# Designing a minibinder against a Marivita bS18 acetyltransferase

The target was [ribosomal protein bS18]-alanine N-acetyltransferase from Marivita.

Target sequence: MTPDKMAALMDRAYVEMRPWSAKDIADTLTARHCQALCHAHGFLIVQMVAGEGEILALATDPDAQRQGVASSLVSELIRIATGHNVSRLLLEVASQNQPARAFYASKGFAQVGLRRGYYTLRDGTKDDAVLLSLAIAQGQGGPAPVSQGSDTKSG

Starting binder: MDERRRRRRLRYLREIRDFFRKTLLDLGEAKAQVAAFLEEVEDDPAVRDFLERVAERMRRRDLDDPQDFRRFRRGALSDVQDEIEAAR

Every structure and every effect on binding described here was a computational prediction, not a measurement.

## The binder's loop and helix 4

The first trial introduced L25R and L77R, which together were predicted to impair binding severely. In the starting binder, the backbone of loop residue Leu25 hydrogen-bonded to target Arg115, while Leu77 in helix 4 rested against target Val49 and Ala50. With both leucines replaced by long, charged side chains, the binder could not be placed reliably. Neither substitution could be blamed alone, and the starting design remained the current lead.

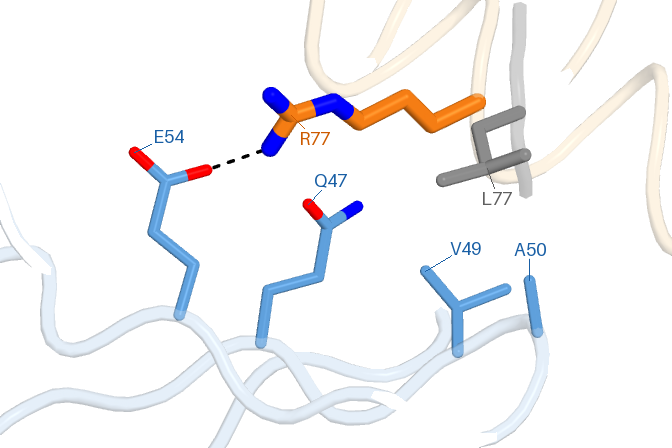
Binder substitution L77R, with the old side chain in gray, the new one in orange, and target Gln47, Val49, Ala50 and Glu54 in blue. Each close-up shows one of several predicted models, with close polar atoms joined by dashes; only those that persist from model to model count as bonds in the text.

Swapping in L77P and D82S was expected to leave a much weaker binder, and both were dropped. Binder Asp82 had formed a salt bridge with target Arg32 and a hydrogen bond with target His33. Serine cannot supply that charge, and proline at 77 may have distorted helix 4, but there was no trustworthy pose in which to check either idea.

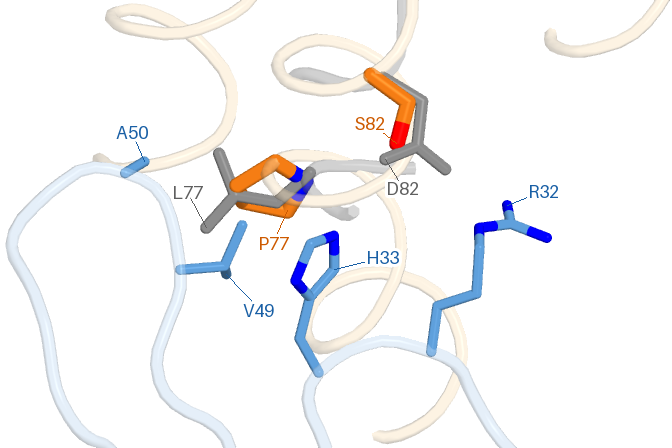
D82S and L77P, overlaid on the earlier pose, near target Arg32, His33, Val49 and Ala50.

The variant with L24M and Q81S was predicted to bind about as well as the current lead, which stayed in place. Binder Leu24 had packed against target Arg115 and Leu131, whereas methionine lay against Gly113. In helix 4, the short Ser81 only grazed target Val49 and Ala50, where glutamine had leaned on Val49. This pose apparently tolerated some repacking at both sites.

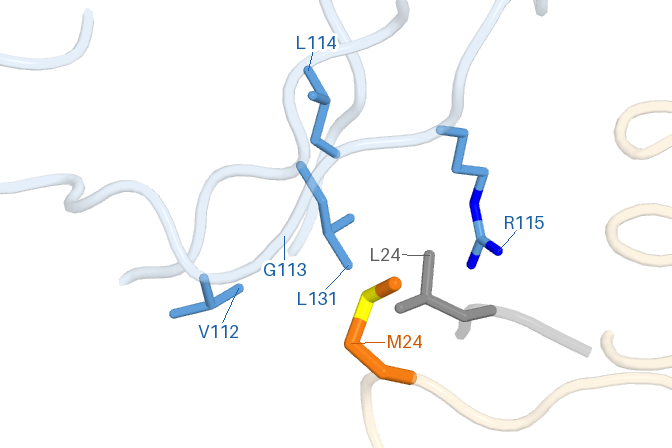
L24M beside target Gly113, Leu114, Arg115 and Leu131.

All told, T23V with Q67D made no real difference to modelled binding and was not kept. Valine is close to threonine in shape, and binder Val23 preserved the packing on target Leu131. Asp67 in helix 4 gave up most of glutamine's contact with target Tyr118, which seemed to matter little in this arrangement.

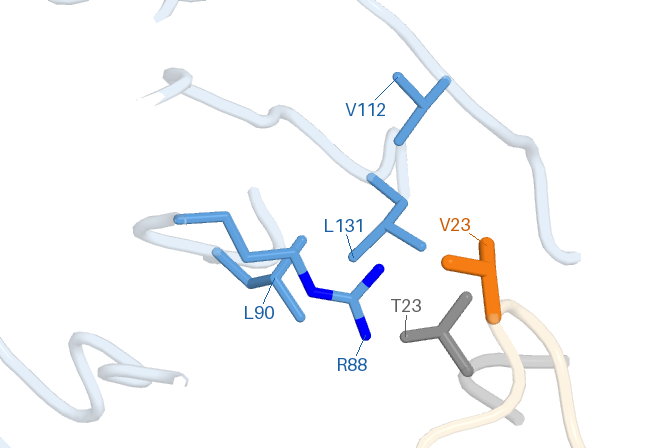
T23V near target Arg88, Leu90, Val112 and Leu131.

Swapped into the current lead, T23G and L77R boosted predicted binding, and both were carried forward. Binder Arg77 still packed on target Val49, as leucine had, but added a hydrogen bond to Gln47 and a salt bridge with Glu54. Gly23 lost most of threonine's contact with target Leu131.

The pose also shifted. The backbones of binder Leu24 and Leu25 now hydrogen-bonded to target Glu92 and Tyr118 respectively, while binder Arg70 lost its salt bridge to Glu54. Glycine's flexibility may have let the loop settle, and arginine suited a mixed nonpolar and acidic patch, but their contributions could not be separated.

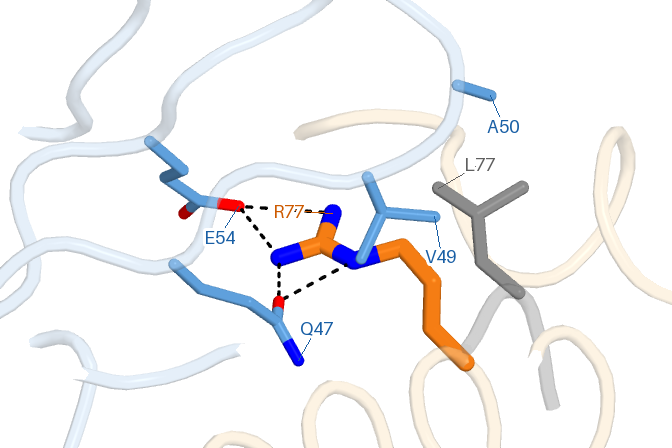
L77R among target Gln47, Val49, Ala50 and Glu54.

Adding L25R and D79E left a far weaker binder in the prediction, so neither was kept. Binder Arg25 lost the backbone hydrogen bond to target Tyr118, and as the pose moved, its neighbour Leu24 let go of target Glu92. Position 79 in helix 4 had no lasting contact before or after. L25R had now appeared in two large losses, making it the likelier cause, perhaps because it put positive charge near target Arg115.

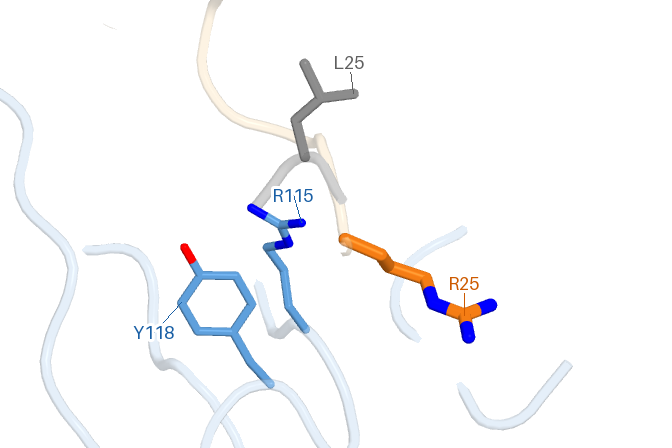
L25R beside target Arg115 and Tyr118.

## Around target Glu52, Glu54 and Glu92

The variant carrying K22P and F37V was predicted to bind far more tightly, and it became the current lead. Binder Lys22 had made no stable contact, but Pro22 packed against target Glu54 and Leu90. Position 37 in helix 2 had no consistent target contact with either side chain. Elsewhere, binder Arg77 gained a salt bridge to target Glu52, although Leu24 and Arg73 lost polar links to target Glu92. Proline plausibly added packing and stiffened the loop, though an indirect effect of F37V could not be excluded.

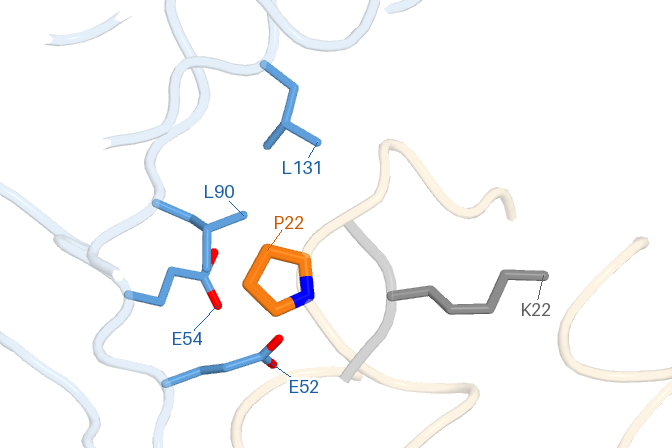
K22P near target Glu52, Glu54, Leu90 and Leu131, with the old binder overlaid on the new pose.

Taken together, P22E and R77D weakened computed binding greatly and were discarded. They removed the proline that sat on target Glu54 and Leu90, and the arginine that touched Val49 and paired with Glu52. No dependable pose emerged, but repulsion between the new carboxylates and this acidic surface was a reasonable explanation.

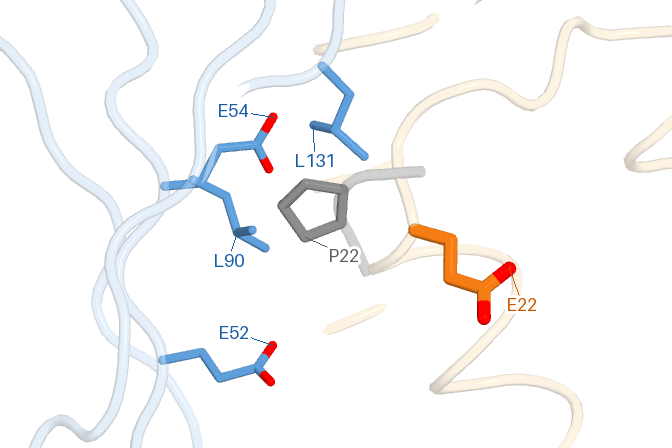
P22E with target Glu52, Glu54, Leu90 and Leu131.

Introduced into the current lead, E29D and R73K impaired predicted binding and were not retained. Asp29 in binder helix 2 kept glutamate's salt bridge to target Arg115. In helix 4, Lys73 paired with target Glu92, whereas arginine had paired with Glu54. The change of partner or aspartate's shorter reach may have been responsible, since the charges were unchanged.

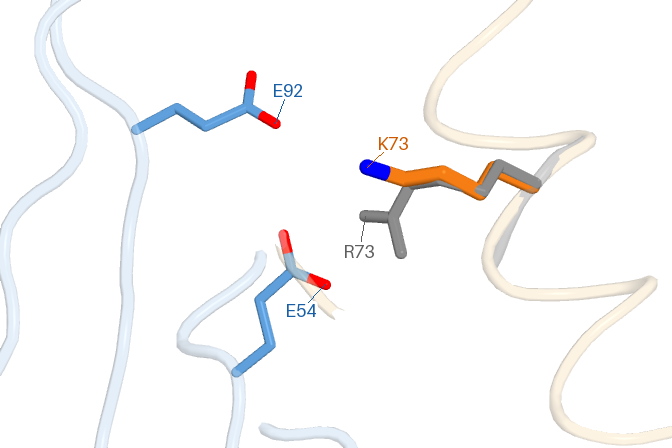
R73K near target Glu54 and Glu92.

Swapping in R21L and R71K was expected to give a much weaker binder, so the current lead stood. Lys71 in helix 4 kept the salt bridge to target Asp24 but lost arginine's packing there. In the loop, Arg21 had only brushed target Glu52, and leucine made similarly faint contact with Glu52, Arg88 and Leu90. Binder Pro22 and Gly23 gained contacts with target Glu92, while Leu24 stopped packing on target Glu92, Leu114 and Arg115. Unseating Leu24 may have cost more than either local change.

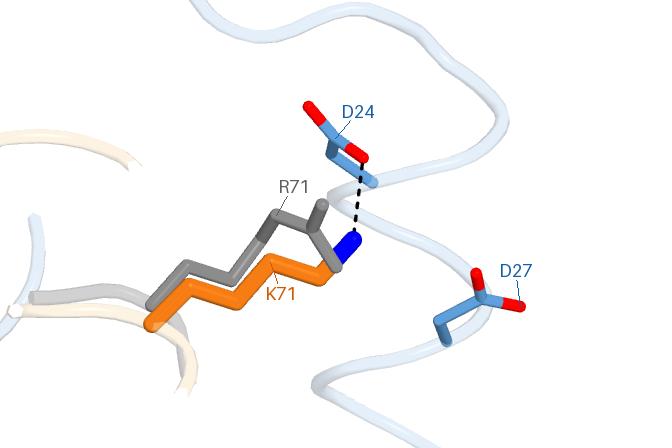
R71K beside target Asp24 and Asp27.

## The flanks at target Arg115 and Val49

The R17K and D26E variant was predicted to bind far less tightly than the current lead and was set aside. Arg17 in binder helix 1 had lain against target Val49 and Ala50, and loop residue Asp26 had packed and formed a salt bridge with target Arg115. Both substitutions preserved charge, yet no convincing pose remained. The contacts did not explain so large a loss.

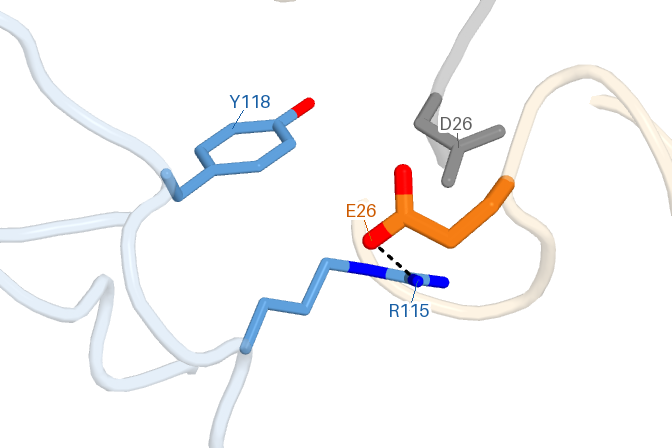
D26E near target Arg115 and Tyr118.

Overall, S78H with Q81L also bound much more weakly in the model and was dropped. In helix 4, Ser78 had sat just within reach of target Ala31, Arg32, His33 and Gln47, while Gln81 packed against His33 and Val49. Histidine may have crowded that space, and leucine removed a polar group, but the variant's placement was too uncertain to tell.

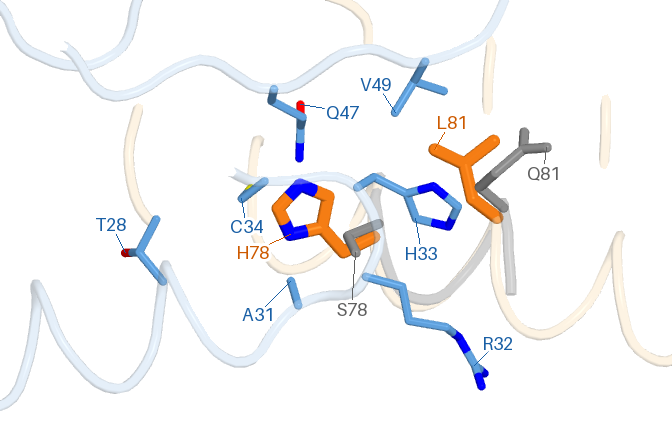
Q81L and S78H, overlaid on the earlier pose, near target Ala31, Arg32, His33, Gln47 and Val49.

Placed in the current lead, R17Q and L24V sharply impaired predicted binding, and neither was kept. Binder Gln17 preserved the packing on target Val49 and Ala50. Leu24, however, had nestled among target Glu92, Leu114, Arg115, Tyr118, Ala129 and Leu131, with a backbone hydrogen bond to Arg115, and valine scarcely reached Arg115. Binder Leu25 and Glu29 also lost their links to target Tyr118 and Arg115. The shorter, beta-branched side chain probably could not fill the site, although R17Q may have contributed.

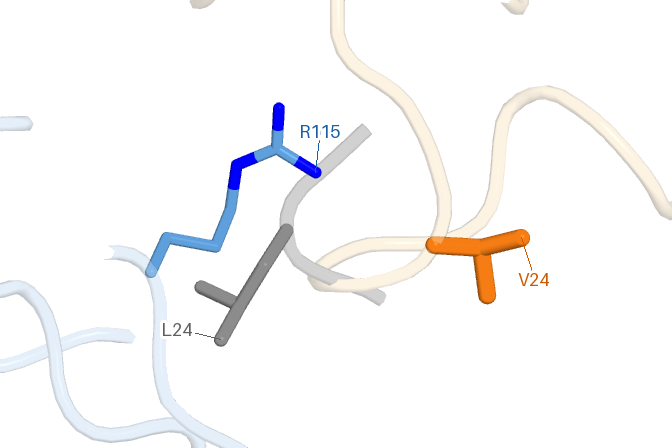
L24V beside target Arg115, with the old binder overlaid on the new pose.

## Helix 4 along target Arg18, Asp24 and Gln47

Swapping in Q67S and R74K left a far weaker predicted binder, and the current lead was unchanged. Binder Gln67 had packed on target Arg18 and hydrogen-bonded to its backbone, which serine hardly reached. Lys74 kept the backbone hydrogen bond to target Gln47 and the packing on Leu56, but lost arginine's contact with Glu54. Either loss could have mattered. Replacing Gln67 had been tolerated earlier, but in a pose where it faced target Tyr118.

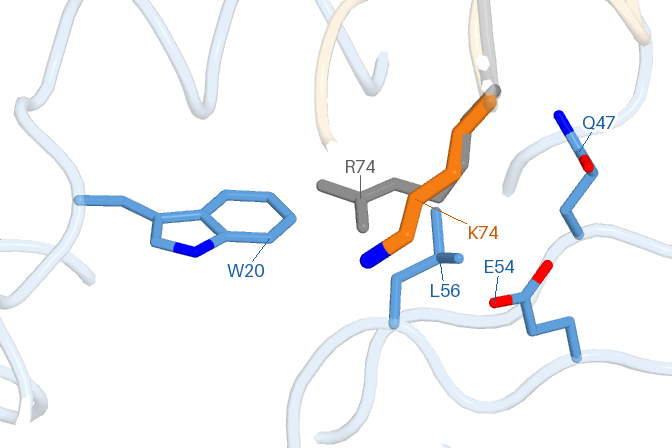
R74K among target Trp20, Gln47, Glu54 and Leu56.

The D26E and R71A variant was expected to bind about as well as the current lead and was not adopted. Binder Glu26 held the salt bridge to target Arg115 and added packing on Tyr118, while Ala71 gave up the contact with target Asp24. Unless these effects cancelled, both substitutions were tolerated. That pointed to R17K and R21L as the likelier causes of the earlier losses involving D26E and R71K.

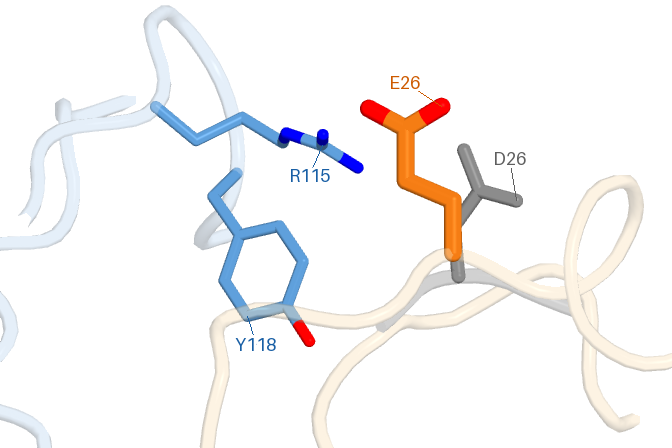
D26E alongside target Arg115 and Tyr118.

All told, the variant with R74N and R77L was predicted to bind more strongly, and it became the current lead. Binder Asn74 kept the backbone hydrogen bond to target Gln47 and the packing on Leu56, and added hydrogen bonds to Gln47 and Glu54. Leu77, the original residue, stayed on target Val49 without arginine's salt bridge to Glu52.

Nearby, binder Arg70 left target Glu92 and Tyr118 to hydrogen-bond with the Leu56 backbone, and binder Arg73 picked up Glu92. A compact amide at 74 may have fitted this polar surface well enough to make a charge at 77 unnecessary, though neither substitution was tested alone.

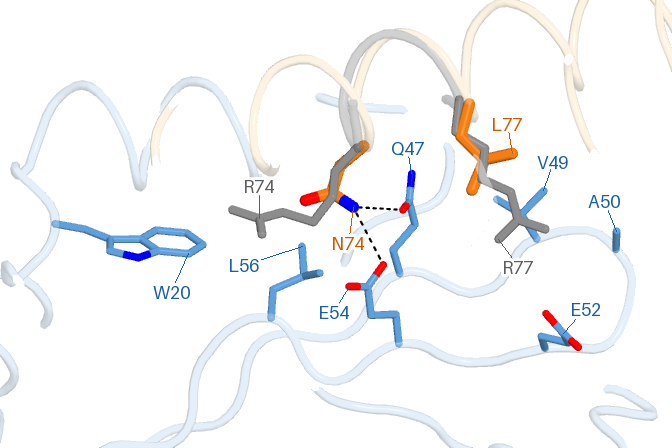
R74N and R77L with target Gln47, Val49, Glu52, Glu54 and Leu56.

## The interface as a whole

That variant was the best design overall, predicted to bind far better than the start. It carried K22P, T23G, F37V and R74N, with position 77 back to leucine.

Final binder: MDERRRRRRLRYLREIRDFFRPGLLDLGEAKAQVAAVLEEVEDDPAVRDFLERVAERMRRRDLDDPQDFRRFRNGALSDVQDEIEAAR

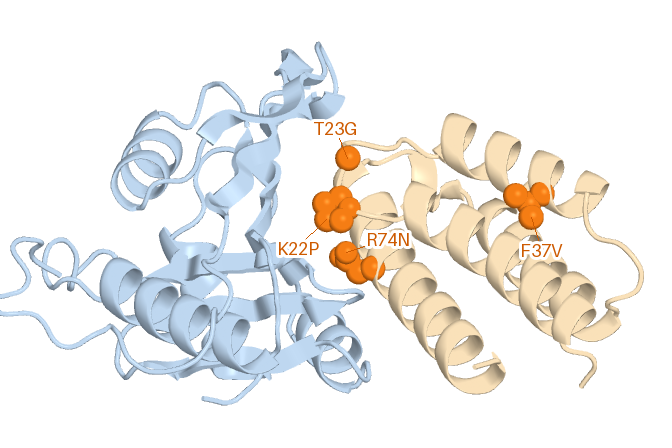
The final complex, with the target in pale blue, the binder in pale orange and side chains that differ from the start as orange spheres.

In the binder's loop, the predictions favored proline at 22 against target Glu54 and Leu90, glycine at 23, and leucine at 24 reaching toward target Leu114, Ala129 and Leu131. Leu25 supplied a backbone hydrogen bond to target Tyr118, and acidic residues at 26 and 29 paired with target Arg115.

Along helix 4, they favored arginine at 73 for target Glu54 and Glu92, a small hydrogen-bonding amide at 74, and a side chain at 77 able to pack on target Val49. Binder Gln67 met target Arg18, while Gln81 and Asp82 covered the patch around target Arg32 and His33. The salt bridge from binder Arg71 appeared dispensable.

The substitutions came in pairs, so the warnings were inferences. The predictions argued against acidic residues at binder positions 22 and 77, arginine at 25, valine at 24, proline at 77 and extra bulk at 78. They also favored keeping Arg17 and Arg21, and treating lysine with caution as a stand-in for arginine: every variant containing that exchange was predicted to bind more weakly.